The site on this target, a Dabb family protein from Bacillota, poses a problem of mixed chemistry. It is largely helical, and its small nonpolar side chains lie among acidic and other polar groups. A binder has to cover the greasy parts without stranding a charge or leaving a buried polar atom unpaired.

Target sequence: MMVKHLVSWKFKPELSEEQKAAVAAEFNERLQAVKAVAEGVVDVKVIAPPLPTSSADIVLDSTFVSAEALAAYQVHPGHVEAVGVCVKPYLTDRTCCDYECE

Starting design, an 86-residue minibinder: MREELIARFRERGYTLLEEFARELAEEAAEKHGVNKEDMVDYILLYGLLQAEGKSEEEIERELRKKFGKKYDRFDESYMEIISELN

Here is the predicted structure of the unmutated complex.
């Protein structure tokens, strides 16, 4: 009945290692702030870098009590700002998988 | 109204939201044919009501009141655009 929201990206090629670390830290900080105030957000983890066998550079692993909670989270002003600050300028090659879990 | 919404967001620490709402509204206008300025207001009002702790039922009621028959198209457009970015 819970919902997993798994998203992966690559960093844009012009980013330095310092920029990559800063983007990941900022993204995580902003999403933790959304979790703290948004209803139905069970967990949010920003993983950067994932294990070296991964084709992606950065992963969002998030869990919600329902599809409705996921939808509300996506339009939450904190999430909108997180995307605008961290994702649009620095991340590319987005892949998303949403599925039900226990 | 827009200026009041922006001031309320700043009080809550959302200082960049107008900028990003305009970017999202531009995408919605391009992809779905909705009016850009109305869509900016839609996104800002939706976000403010969430930040104020309103339920989704209260938010829908307020958005339907403000946007009337346009509500269904605006909400569908917004959910599609935002789902592509996260």
């Amino acid at each position: 009945m819970m919902v997993k929201h798994l998203v992966s990206w690559k960093f844009k090629p012009e980013l330095s290692e310092e920029q990559k670390a800063a983007v990941a830290a900022e993204f995580n900080e902003r999403l933790q702030a959304v979790k703290a105030v948004a209803e139905g957000v069970v967990d949010v983890k920003v993983i950067a870098p994932p294990l070296p066998t991964s084709s992606a550079d950065i992963v969002l692993d998030s869990t919600f009590v329902s599809a409705e909670a996921l939808a509300a989270y996506q339009v939450h002003p904190g999430h909108v700002e997180a995307v605008g600050v961290c994702v649009k300028p620095y991340l590319t090659d987005r892949t998303c998988c949403d599925y039900e879990c226990e | 109204m827009r200026e009041e919404l922006i001031a309320r967001f700043r009080e809550r620490g959302y200082t960049l939201l107008e900028e990003f709402a305009r970017e999202l509204a531009e995408e919605a206008a391009e992809k779905h044919g909705v009016n850009k300025e109305d869509m900016v207001d839609y996104i800002l009002l939706y976000g403010l009501l969430q930040a104020e702790g309103k339920s989704e039922e209260e938010i829908e009621r307020e958005l339907r009141k403000k946007f009337g028959k346009k509500y269904d198209r605006f909400d569908e457009s917004y959910m599609e655009i935002i789902s592509e970015l996260n």

All structures and outcomes described here were computed from models of the interface, and none was measured.

In the starting model, binder F9, Y14 and L17 gathered around target P77, while the backbone of binder residues 15 to 17 hydrogen bonded to target E81. The binder's third and fifth helices lay against target V75, and its terminal N86 reached target Q74 and R94. Each variant was compared with the incumbent, the best design up to that point.

## Variant 1: Y46V

Y46V left predicted binding about the same. The tyrosine, in the binder's third helix, had packed against target V75, whereas the shorter valine made no steady contact. The pose shifted, bringing binder F20 onto V75 and giving binder T15 an added hydrogen bond to target E81, although other contacts with E81 were lost. These exchanges may have offset the missing ring. The starting design remained the incumbent.

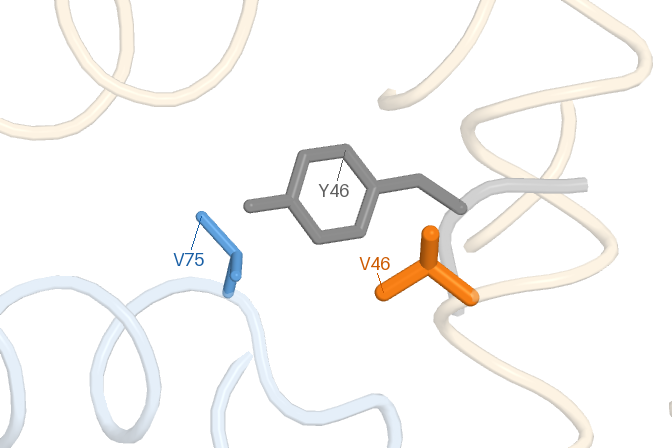
Y46V beside target V75, with the old side chain in gray, the new one in orange and target residues in blue. Only one of the repeated predictions is pictured each time, with dashes for its possible hydrogen bonds; the text counts only contacts that most of the models share.

## Variant 2: Q50N

The Q50N variant scored level with the incumbent and was set aside. From the third helix, the glutamine had hydrogen bonded to the backbone of target A72 and H76 and packed against V75 and H76. Asparagine, which carries the same amide on a shorter stem, kept the bond to A72 and the packing on H76. That much of the interaction appeared to be enough.

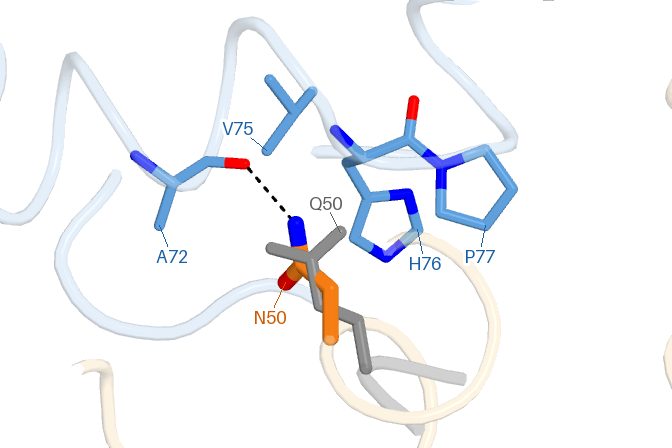
Q50N with target A72, V75, H76 and P77.

## Variant 3: E27H

E27H was predicted to improve binding and became part of the incumbent. Neither side chain at this second-helix position touched the target steadily. The pose shifted: binder T15 gained a hydrogen bond to target E81, binder L16 reached target G84, and binder F20 moved from E81 and G84 onto target V75, while binder L17 lost its backbone bond to E81.

Y46V had produced the same rearrangement without a gain, so these contacts alone do not explain the result. Removing a negative charge may have helped against an acidic target.

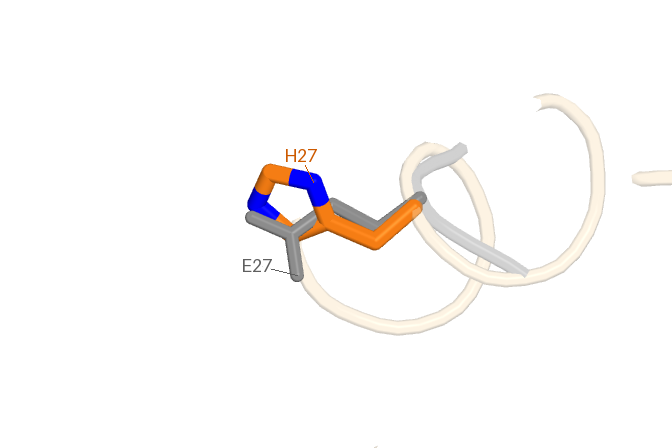
E27H, with the old binder laid onto the new pose and no target residue close enough to be drawn.

## Variant 4: Q50H

With Q50H, the design was predicted to bind more weakly. The histidine packed against target A72 and V75 but lacked the glutamine's hydrogen bond to the A72 backbone and its packing on H76. A rigid ring probably could not aim a donor where either amide had. Binder T15 also lost its added bond to target E81, and the incumbent kept Q50.

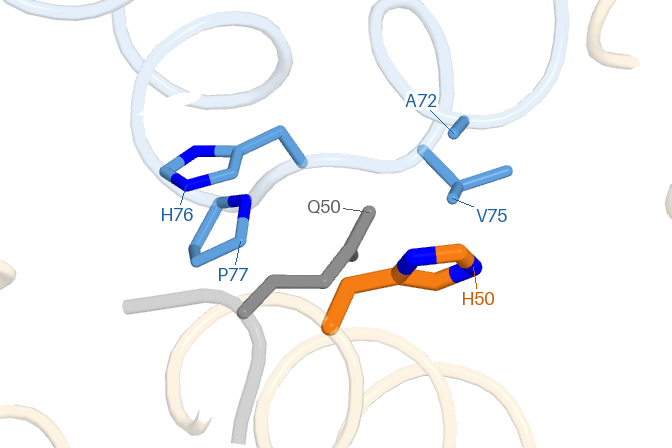
Q50H with target A72, V75, H76 and P77.

## Variant 5: E56I

E56I made little difference to predicted binding. In the incumbent, this fourth-helix glutamate formed a backbone hydrogen bond to target E39, which placed like charges close together. Isoleucine kept the bond, removed the repulsion and packed against target E39, E68 and A72. The exchange looked favorable, but a nonpolar group may gain little between acidic side chains. It was not carried forward.

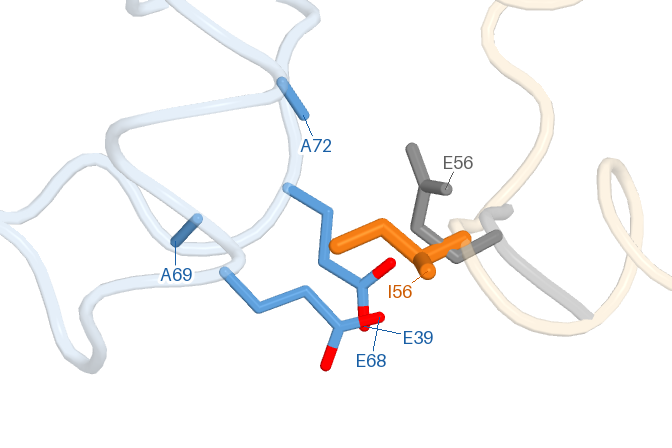
E56I with target E39, E68, A69 and A72.

## Variant 6: E56N

The E56N variant scored about the same as the incumbent. Asparagine preserved the backbone bond to target E39 and replaced the charge repulsion with packing and a further hydrogen bond to that residue. Since acidic, nonpolar and neutral polar side chains all fared alike, the side chain at position 56 seemed to contribute little. E56 stayed.

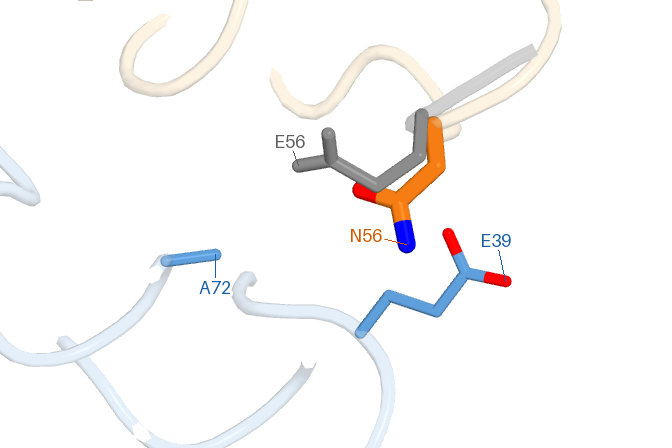
E56N with target E39 and A72.

## Variant 7: T15Q

T15Q was predicted to impair binding severely and was dropped. In the loop between the binder's first two helices, the threonine had held target E81 through both its backbone and its side chain. Glutamine kept only the backbone bond. The pose shifted, and binder L16 lost its packing on target E81 and G84 while binder F20 left target V75.

A short hydroxyl side chain can converge with the nearby backbone on a carboxylate, which a long, flexible amide may do less readily. The size of the loss probably reflected the wider rearrangement as well.

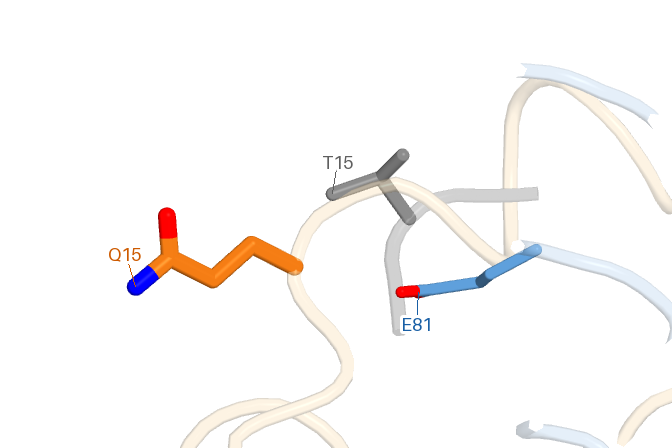
T15Q with target E81.

## Variant 8: M79R

The M79R variant scored above the incumbent and replaced it. Methionine in this fifth-helix position had touched target V75 in the starting model, but by now it made no steady contact, and neither did the arginine. The contacts therefore offered no explanation. Like E27H, the mutation made the binder less negative, so a long-range electrostatic benefit was plausible but unproven.

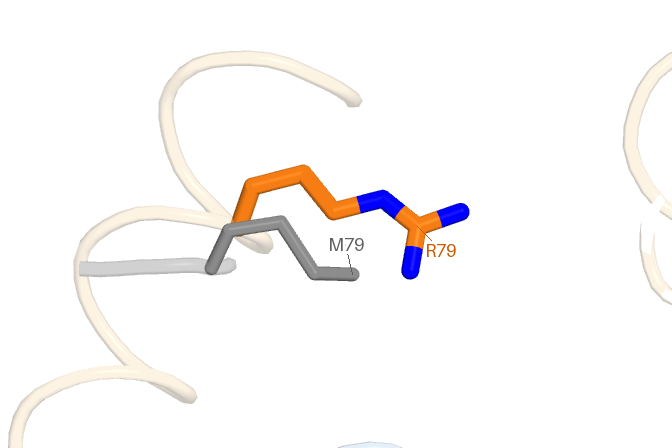
M79R, with no target residue close enough to be drawn.

## Variant 9: A51L

Predicted binding was essentially unchanged by A51L. The alanine, in the third helix, had only grazed target H76 and P77, and leucine reached far enough to pack on P77. Binder N86 gained a hydrogen bond to target D98, but neighboring binder Q50 lost its backbone bond with H76. There was room for the larger group with no evident net benefit, and the incumbent kept A51.

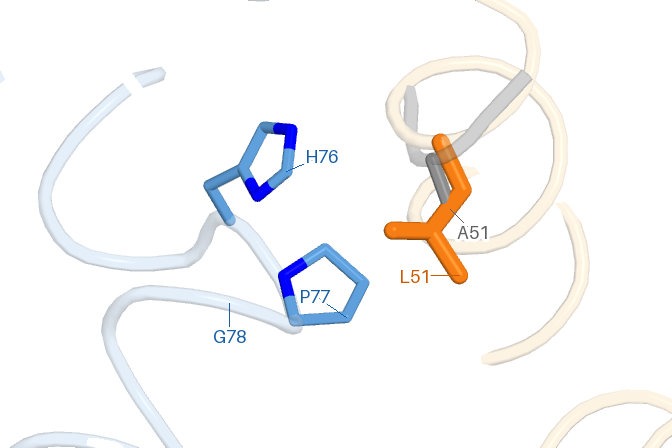
A51L with target H76, P77 and G78.

## Variant 10: L16G

L16G was predicted to weaken binding and was not retained. Glycine maintained the loop's backbone hydrogen bond to target E81 but gave up the leucine's packing against target E81 and G84. Having no side chain, G84 leaves a stretch of helix surface that a leucine can cover. Losing that cover, and perhaps loosening the binder loop, was the likely cost.

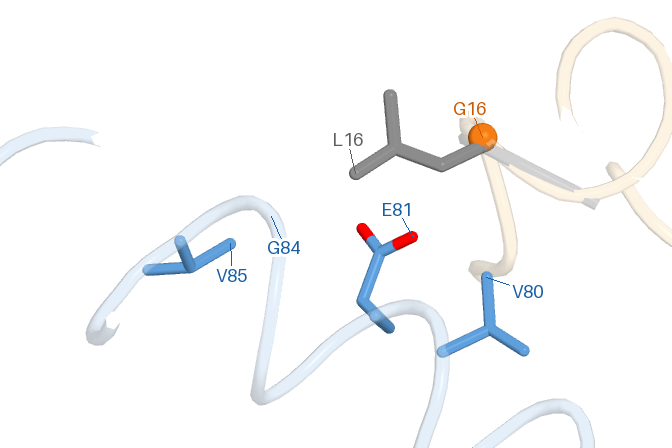
L16G with target V80, E81, G84 and V85.

## Variant 11: L16E

The L16E variant scored far below the incumbent. It too kept the backbone bond and lost the leucine's packing, but it also set a carboxylate close to target E81. The pose shifted, binder T15 lost its side-chain bond to E81, and binder F20 came off target V75 and V80. Repulsion added to lost packing would account for glutamate faring worse than glycine. L16 stayed.

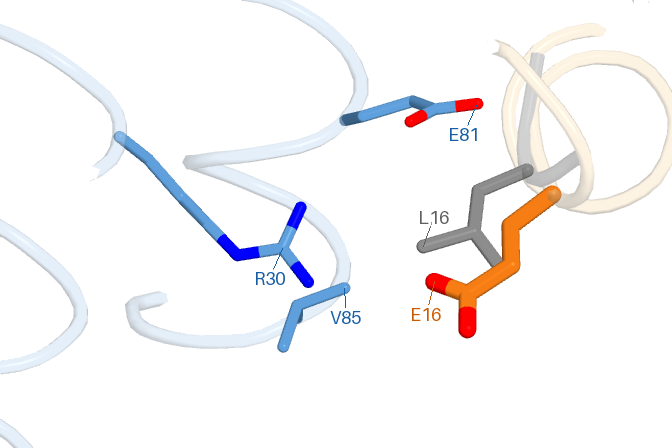
L16E with target R30, E81 and V85, the old binder laid onto the new pose.

## Variant 12: Q50K

Q50K was predicted to make the design bind much more weakly. The glutamine had bonded to the backbone of target A72, made a backbone bond with H76 and packed on H76 and P77, whereas lysine merely brushed H76 and P77. Binder E56 also lost its bond to target E39, and binder Y78 its packing on target V75. Lysine can donate hydrogen bonds, but its length and charge apparently did not suit this spot. The mutation was discarded.

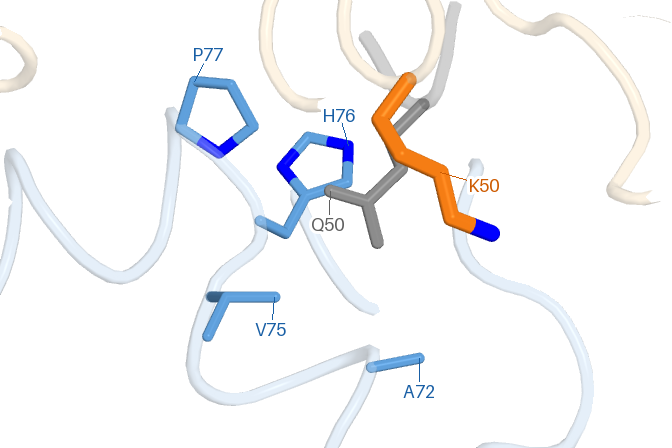
Q50K with target A72, V75, H76 and P77.

## Variant 13: Q50I

Q50I also scored far below the incumbent, which kept its glutamine. Isoleucine preserved the packing on target H76 and P77 but made none of the hydrogen bonds, and binder E56 and Y78 lost the same contacts as with lysine. Of the replacements at position 50, only asparagine kept the bond to the target A72 backbone, and only asparagine held its predicted binding. That pattern pointed to the amide's hydrogen bond as the feature that mattered.

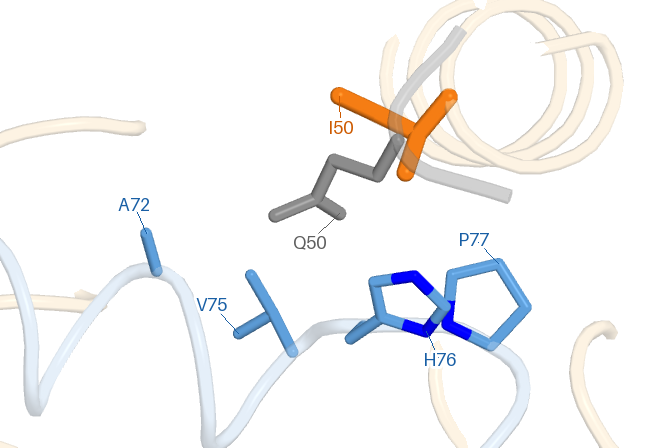
Q50I with target A72, V75, H76 and P77.

## Variant 14: L17M

L17M was predicted to improve binding greatly and was carried forward. At the start of the second helix, leucine and methionine both packed against target P77 and V80. Elsewhere, binder T15 gained packing on target E81 and binder L85 on target Q74, while binder Q50 lost touch with P77. The longer, unbranched methionine may have fitted the nonpolar patch more closely, although such modest contact changes did not fully explain so large a gain.

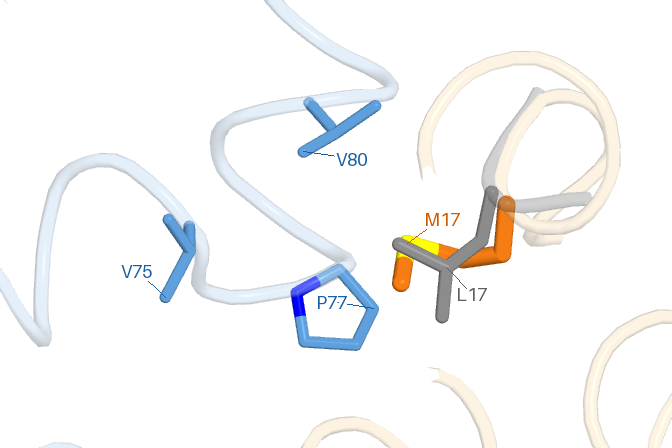
L17M with target V75, P77 and V80.

## Variant 15: Y78M

The Y78M variant was predicted to bind more weakly than the incumbent and was left behind. The fifth-helix tyrosine had only skimmed target V75, while methionine packed against it, as did binder Y46. Binder R79 also gained a hydrogen bond to the backbone of target E68. However, binder Y14 and T15 lost their packing on target E81, and binder Q50 lost its backbone bond with H76. Closer contact around V75 seemed to come at the expense of more valuable interactions.

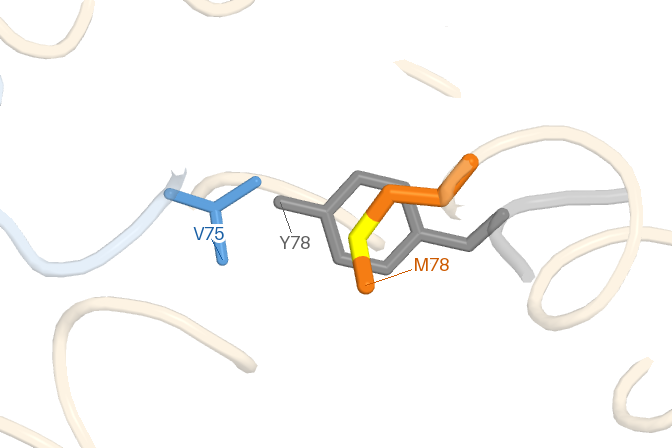
Y78M with target V75.

## Variant 16: G53E

G53E had no clear effect on predicted binding. In the loop after the third helix, glycine had scarcely reached target V37, and glutamate packed against it. Binder N86 gained hydrogen bonds to target Q74 and D98, but binder Y14, Q50 and L85 each gave up contact elsewhere. This edge of the site appeared to tolerate a charged side chain without rewarding it, and G53 was retained.

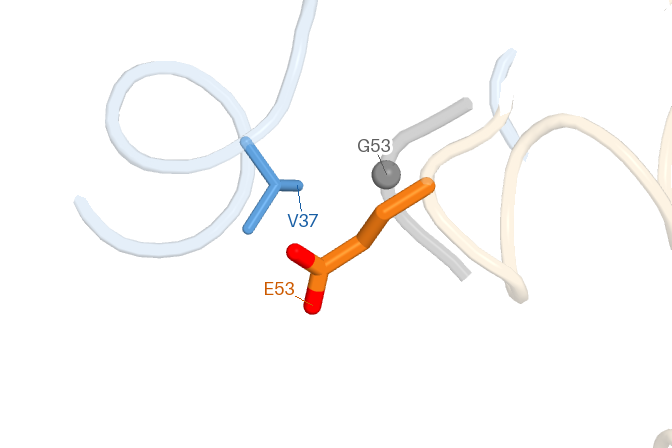
G53E with target V37.

## Variant 17: G47D

G47D was predicted to impair binding sharply. The third-helix glycine had sat just at the edge of target P77, and aspartate pressed against both V75 and P77. This put a carboxylate on a nonpolar surface with no hydrogen-bond partner there. Binder Q50 lost its backbone bond with target H76, and binder E56 its bond to target E39. Either the charge or the added bulk could have been responsible, and the incumbent stood.

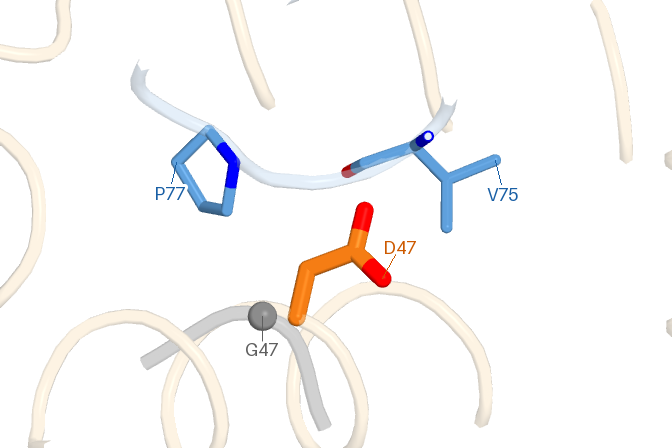
G47D with target V75 and P77.

## What the target asked of a binder

The best design was the last incumbent, L17M/E27H/M79R. It scored far above the starting design, and its interface was predicted with confidence.

Final sequence: MREELIARFRERGYTLMEEFARELAEHAAEKHGVNKEDMVDYILLYGLLQAEGKSEEEIERELRKKFGKKYDRFDESYREIISELN

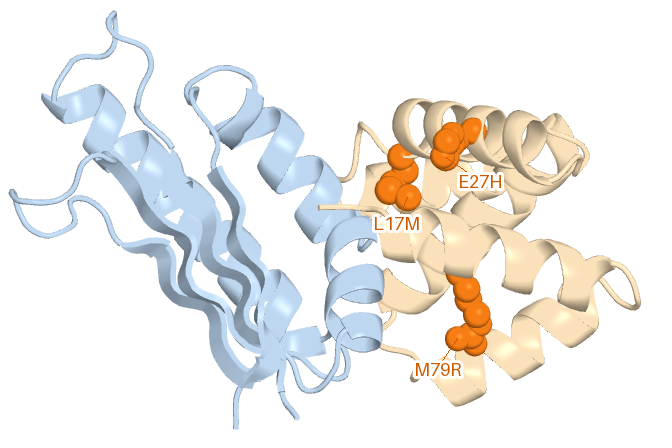
The final complex, with the target in pale blue, the binder in pale orange and the side chains that differ from the start as orange spheres.

The predictions favored nonpolar cover for target V75, P77 and V80, supplied by binder F9, Y14, M17, F20 and I82. Methionine was strongly preferred to leucine at position 17, while the other residues in this group were not varied. At target E81, the models favored backbone hydrogen bonds from the binder loop, a short hydroxyl side chain at position 15 and a nonpolar one at position 16 that also covered target G84. Position 50 did best with an amide, glutamine or asparagine, able to bond to the target A72 backbone.

The predictions disfavored an acid beside target E81 or against V75 and P77, a long side chain in place of T15, and the loss of the amide at position 50. Extra packing from binder positions 51, 53 and 56 earned nothing, and methionine at 78 scored below tyrosine despite its closer contact. Away from the interface, the models preferred H27 and R79, a tentative hint that a less negative binder suits this target.